Scientist: The target is 30S ribosomal protein S17 from Hydroidolina, possibly just one domain of it. Its sequence is: MSQFLGQVVGTKMQRTVKVCVNSLQLHPVILKYWNHKKIYFAHDAEEKCREGDLILIRQCRKLSKKKSYKVIDIVEAAPVQTADLKQATGISQSG

The starting design is an 88-residue minibinder: SEAEEEAEEMEEELNELIVELLRIILRYARRERVRRRATRAYMRAIMRVRDEAVERGWSFREIKRQMRRAARRVIRQAEREEEEEEHQ

Computed backbone of the complex, before any changes:
């Protein structure tokens, strides 16, 4: 079952993340590889992914017309912006 | 077509190798700081392997060899960092 590493580039959809996967594609005529960026739509049931996260997705049965992948894991979360102020109430730096 | 199917299988095999090598790296990087550094270094190294494969026209076998080599370098660095933190 195919698993891919990708970066989240969109989270505007309900329970669905837009994932950019970089891969090498062999052109079947020229027999030469190209860098190929492929966009996948993956189910994120818990809506935990944020833009910039490095995530693992796996092929699954179709969940909708365009969605045949699901998020398995967040491998590396995107850096948190410190300017977000972590709620204005008593947030300490060390969390 | 048969040629298109073979190209897709090779692409999937490379993507699966990338995931498998990351899992191996993370067996050696136990502490969270080391894991984050190793993951970032690995992903940068894989990006460079992809770019060089395109530029130099590497074969499928050479691409895999270079990905494994990149992973080994990351593993050696992660081992050094883990050992340094163990002696704190």
């Amino acid at each position: 079952m195919s698993q891919f590493l990708g970066q989240v580039v969109g989270t505007k959809m309900q329970r669905t993340v837009k994932v950019c996967v970089n891969s090498l594609q062999l052109h079947p005529v020229i027999l030469k590889y190209w860098n190929h960026k492929k966009i996948y739509f993956a189910h994120d049931a818990e809506e935990k992914c944020r833009e910039g996260d490095l995530i693992l997705i796996r092929q699954c049965r179709k969940l909708s017309k365009k969605k045949s992948y699901k998020v398995i894991d967040i491998v590396e979360a995107a850096p948190v912006q410190t300017a977000d102020l972590k709620q204005a109430t008593g947030i300490s730096q060390s969390g | 077509s048969e040629a298109e199917e073979e190209a897709e299988e090779m692409e999937e095999e490379l993507n699966e190798l990338i995931v498998e090598l990351l899992r191996i790296i993370l067996r050696y990087a136990r502490r969270e700081r080391v894991r984050r550094r190793a993951t970032r270094a690995y992903m940068r190294a894989i990006m460079r392997v992809r770019d060089e494969a395109v530029e130099r026209g590497w074969s499928f076998r050479e691409i895999k060899r270079q990905m494994r080599r990149a992973a080994r370098r990351v593993i050696r660095q992660a081992e050094r960092e883990e050992e340094e933190e163990e002696h704190q």

Where does it sit?

Colleague: Its three helices lie against a site made mostly of strands. Helix 1 covers target F4, L5 and L24, helix 2 reaches from target E76 to N35, and helix 3 meets target Y33. Every structure and outcome here is a computed view of the interface, with no laboratory measurement behind it.

Scientist: Taking that design as the baseline, should the binder substitutions R36H+R50D be avoided?

Colleague: Yes, predicted binding drops. On helix 2, R36 only grazes target E76, but R50 lies along target N22, S23 and L24 and hydrogen-bonds to the N22 backbone. Aspartate is short and cannot donate that bond, a possible cause, though the variant has no reliable placement to inspect.

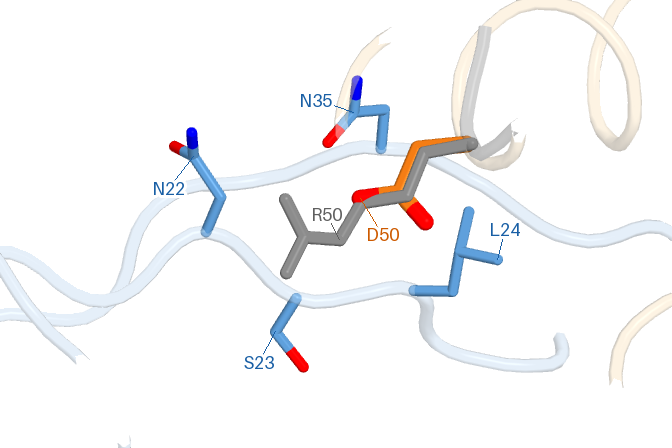
R50D near target N22, S23, L24 and N35, with the old side chain gray, the new one orange and target residues blue. The close-ups each come from a single predicted structure, whose polar contacts are dashed; some don't hold up in repeat predictions, and the text doesn't count them.

Scientist: Is L14F+L22F+I63L a poorer binder than the baseline?

Colleague: Yes, it is predicted to be poorer. In the baseline, L14 rests on target L24, L22 on target L5, and I63 on target L24 and Y33. Bulkier or differently branched side chains may crowd these spots, but the variant's position is too uncertain to tell.

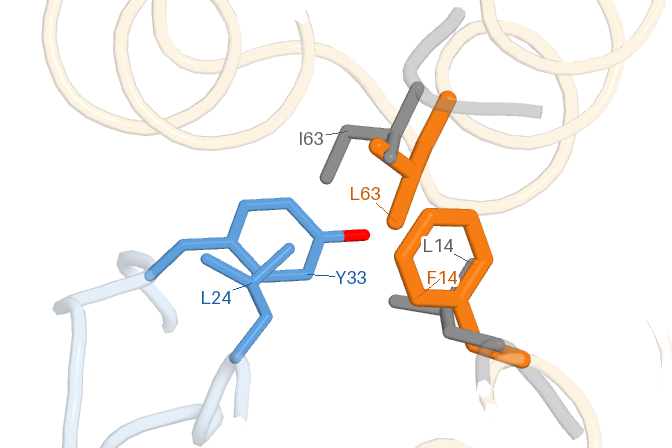
I63L and L14F beside target L24 and Y33.

Scientist: Stronger or weaker for E12L+R50M+E86A?

Colleague: Neither; modelled binding is about equal. Position 12 trades a hydrogen bond to target S2 for packing on target F4. M50 gives up the backbone bond but still covers target N22, S23 and L24, so a long side chain may be enough there. Position 86 stays clear of the target.

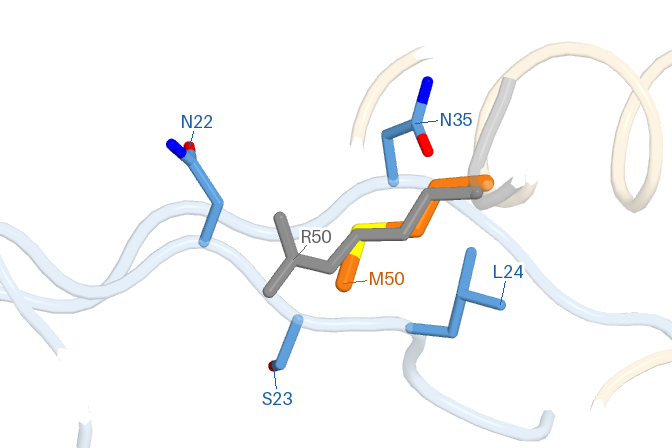
R50M with target N22, S23, L24 and N35.

Scientist: Does N15G+T39I impair binding?

Colleague: No, it greatly improves predicted binding and becomes the baseline. T39 only brushes the target, whereas I39 packs against target V75 and E76, plausibly because isoleucine offers more nonpolar surface. G15 gives up most of the contact N15 has with target F4, yet binder I18 and M43 now reach target L5. Removing a side chain may let the helices settle closer, but the two substitutions' effects cannot be separated.

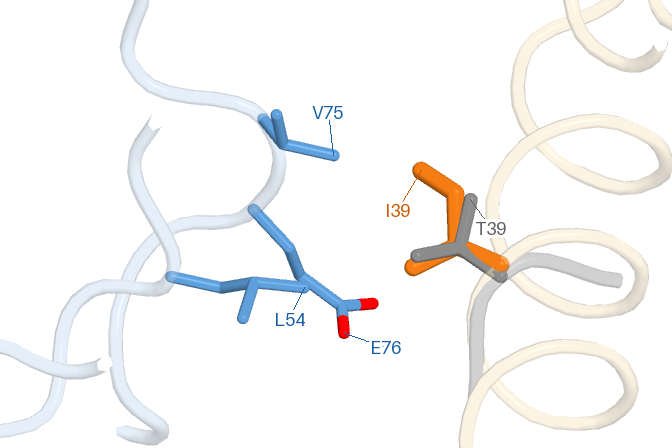
T39I facing target L54, V75 and E76.

Scientist: How does V19I+R40G change binding?

Colleague: It sharply erodes predicted binding. I19 touches the same target residues as V19: Q3, F4 and L56. G40 loses the salt bridge to target E76, and binder I39 slips off target V75. The lost charge pair and glycine's tendency to loosen a helix are likely factors, though the larger I19 could contribute.

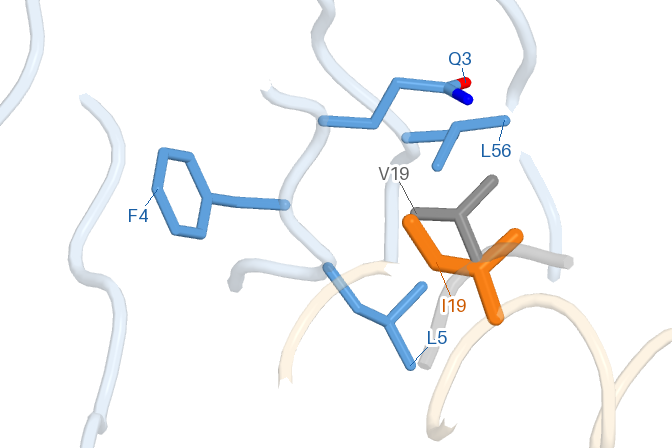
V19I among target Q3, F4, L5 and L56.

Scientist: Should V19A+I63V be avoided?

Colleague: Yes, computed binding falls steeply. A19 keeps target Q3 and F4 but no longer reaches L56. V63 still meets target L24 and Y33, while nearby binder F60 loses that tyrosine. Shrinking both side chains probably leaves the hydrophobic patches underfilled.

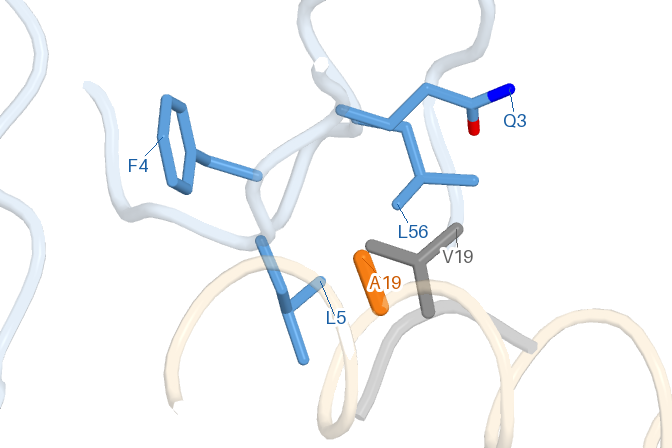
V19A with target Q3, F4, L5 and L56.

Scientist: Is E12D+R50K a poorer binder than the baseline?

Colleague: Yes, poorer in the prediction. D12 keeps the hydrogen bond and packing that E12 has with target S2. K50 gains a bond to the target's N22 backbone but packs only against L24, where arginine also covers N22 and S23. Either shortened side chain could be responsible.

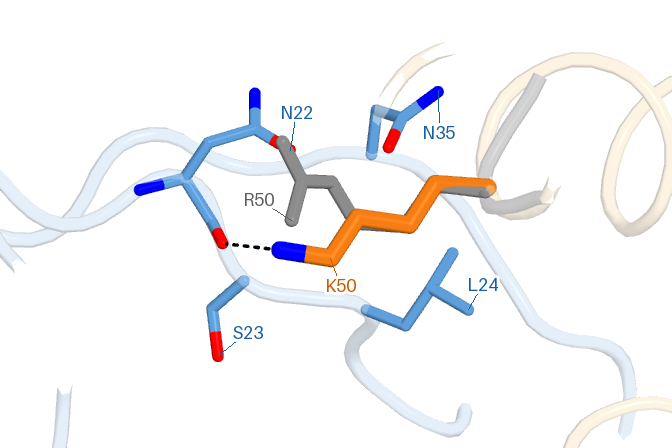
R50K beside target N22, S23, L24 and N35.

Scientist: Which word fits E16Q+I39L+F60Y, stronger or weaker?

Colleague: Predicted to be much weaker. Position 16 skims the target's first residues either way, Y60 stays on target Y33, and L39 adds target L54 to V75 and E76. Binder I18 does lose target L5, but the contacts don't explain so large a drop.

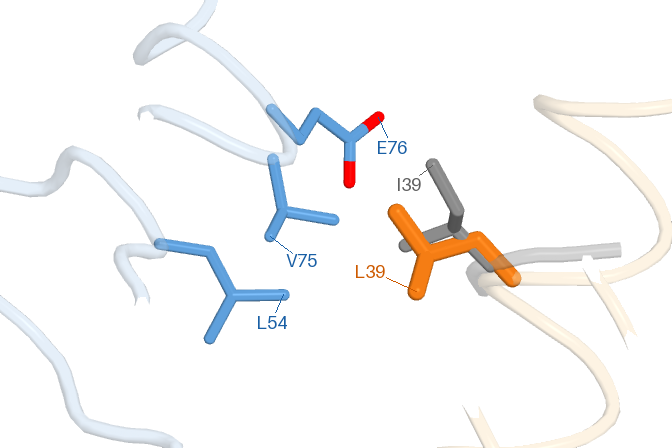
I39L against target L54, V75 and E76.

Scientist: Does E11K+V19S impair binding?

Colleague: Yes, severely in the prediction, with no dependable bound arrangement. Baseline E11 forms a salt bridge with target K38, so lysine would bring like charges together. Serine would put a small polar group where V19 meets target F4 and L56. Either could do the damage.

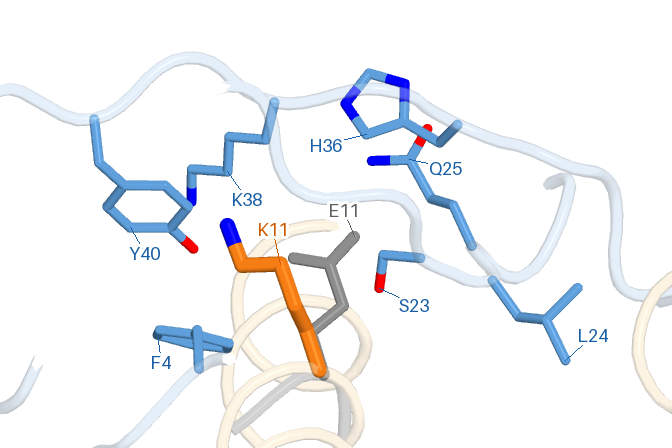
E11K laid onto the earlier design's pose, near target S23, Q25, H36 and K38.

Scientist: Briefly, what does M47Q+E86A do to binding?

Colleague: It boosts predicted binding, and both substitutions are carried forward. M47, on helix 2, has no lasting contact, while Q47 lightly touches target N22 and N35, whose amides should suit glutamine. Position 86 remains away from the target, and binder E8 gains a salt bridge to target K67. These modest changes don't single out a cause.

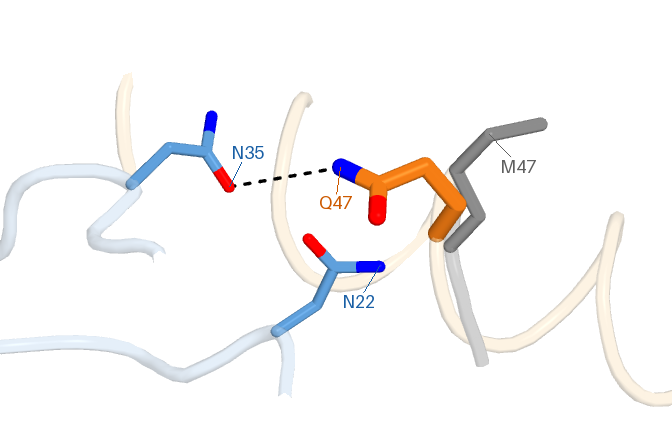
M47Q near target N22 and N35.

Scientist: Should A3L+E16N+R50K be avoided?

Colleague: Not necessarily; it is predicted to be neutral, so the baseline stays. Position 3 makes no lasting contact. N16 replaces packing on target S2 with a hydrogen bond to the backbone of target Q3. K50 again exchanges packing on target N22 and S23 for a backbone bond. Gains and losses may cancel.

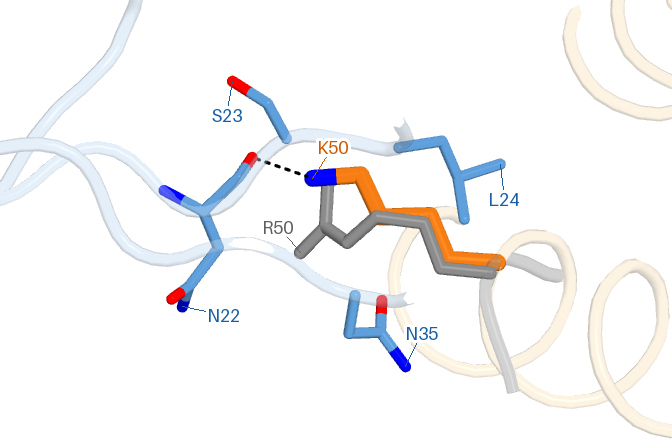
R50K with target N22, S23, L24 and N35.

Scientist: Does R50K+D51N make a poorer binder than the baseline?

Colleague: Yes, its expected binding is poorer. K50 makes the same exchange, and N51 keeps the hydrogen bond D51 has to target N35. Binder E8 loses its bridge to target K67. Since K50 also appears in a neutral variant, removing the neighbouring negative charge may matter, but D51N is not tested alone.

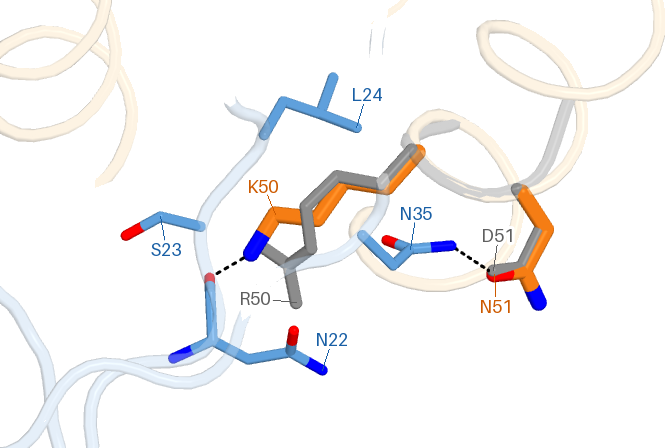
R50K and D51N alongside target N22, S23, L24 and N35.

Scientist: Is I39N+F60K stronger or weaker?

Colleague: Far weaker, as modelled. N39 hydrogen-bonds to target E76 in place of packing on V75, and binder R35 loses its bond to that valine's backbone. K60 hardly reaches target Y33, which F60 rests against. A new polar bond apparently cannot replace hydrophobic contact at both ends of the site.

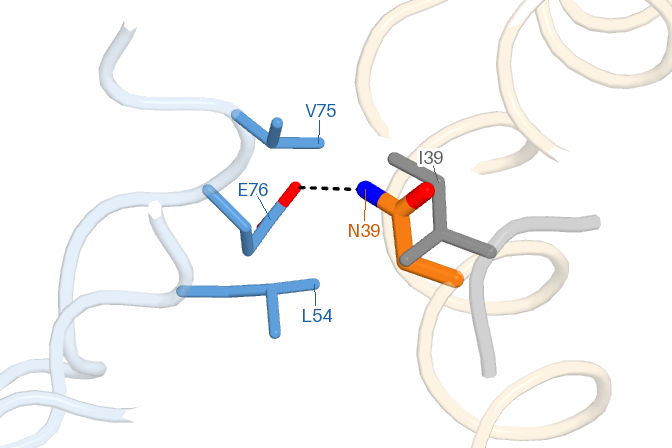
I39N beside target L54, V75 and E76.

Scientist: Does L14N+R40Q impair binding?

Colleague: Yes, predicted binding suffers. N14 lets go of target L24, and uncharged Q40 only grazes target E76, where arginine makes a salt bridge. Both losses could plausibly contribute.

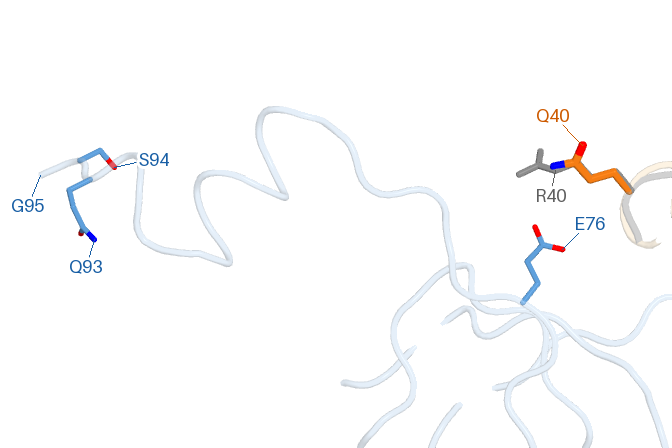
R40Q with target E76, Q93, S94 and G95.

Scientist: In short, how does A3L+M10Q+E16N affect binding?

Colleague: It strengthens predicted binding and becomes the baseline. L3 now brushes target P28. Q10 hydrogen-bonds to target Y33, which M10 scarcely touches, and N16 trades packing on target S2 for bonds to the backbone of target M1 and Q3. A3L+E16N is neutral when joined by R50K, so the Q10 bond may be the gain, or keeping R50 may let the other two help.

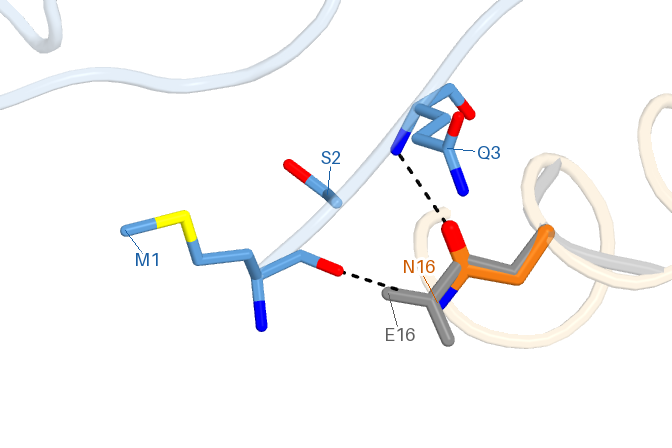
E16N next to target M1, S2 and Q3.

Scientist: Should E11V+I39S be avoided?

Colleague: Yes, predicted binding drops a long way. V11 still packs on target Q25 but cannot pair with target K38 as glutamate does. Small, polar S39 retains only a faint touch on target V75, and binder R35 loses its backbone bond there. Both positions probably need their baseline chemistry.

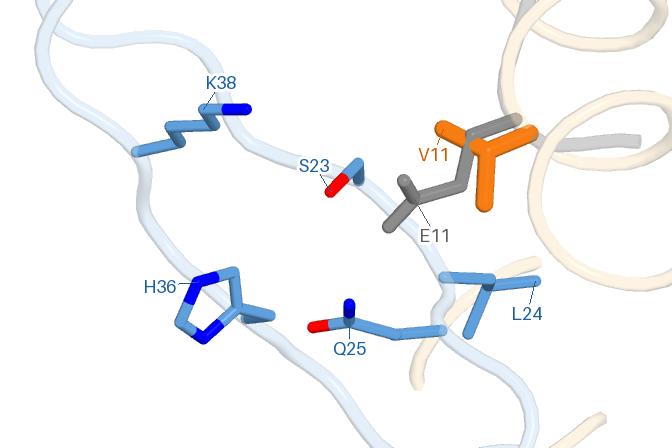
E11V near target S23, L24, Q25, H36 and K38.

Scientist: Is I24E+Y42F+R50K a poorer binder than the baseline?

Colleague: No, it is predicted to be equivalent, and the baseline stands. Binder position 24 is off the interface, and F42 gives up only a glancing contact with target L5. K50 keeps target L24 and bonds to the N22 backbone while covering less surface, so lysine seems tolerable in this company.

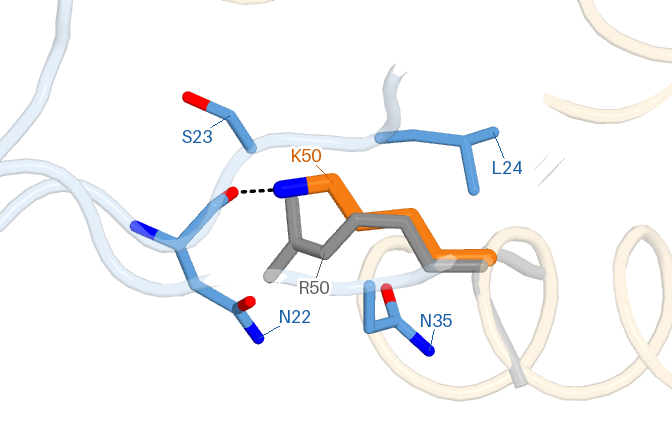
R50K facing target N22, S23, L24 and N35.

Scientist: Which design is best overall?

Colleague: The one combining A3L+M10Q+N15G+E16N+T39I+M47Q+E86A. It has a confidently modelled interface and is predicted to bind far better than the start. Its sequence is: SELEEEAEEQEEELGNLIVELLRIILRYARRERVRRRAIRAYMRAIQRVRDEAVERGWSFREIKRQMRRAARRVIRQAEREEEEEAHQ

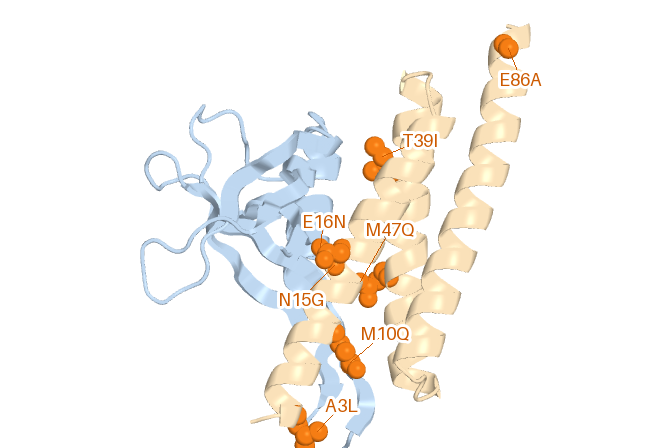
The whole final complex, with the target pale blue, the binder pale orange and side chains that differ from the start as orange spheres.

Scientist: So what does this target want from a binder?

Colleague: The predictions favor well-fitted hydrophobic side chains, though the evidence comes from grouped substitutions. Binder L14 and I63 cover target L24, F60 meets target Y33, and V19 meets target F4 and L56. Binder I18, L22 and M43 gather around target L5, with tiny G15 on the same helix as the first two, and I39 sits on target V75.

Around these, the predictions favor an acid at binder 11 for target K38, arginine at 40 for target E76, and a long side chain at 50. In the best design, binder Q10 bonds to target Y33, N16 to the target's N-terminal backbone, and Q47 and D51 to target N35.

They disfavor variants that break those two salt bridges, put aspartate at 50, or make 14, 19, 39 or 60 polar. Even swapping one hydrophobic residue for another at the interface deserves caution, since shape appears to matter as well as chemistry.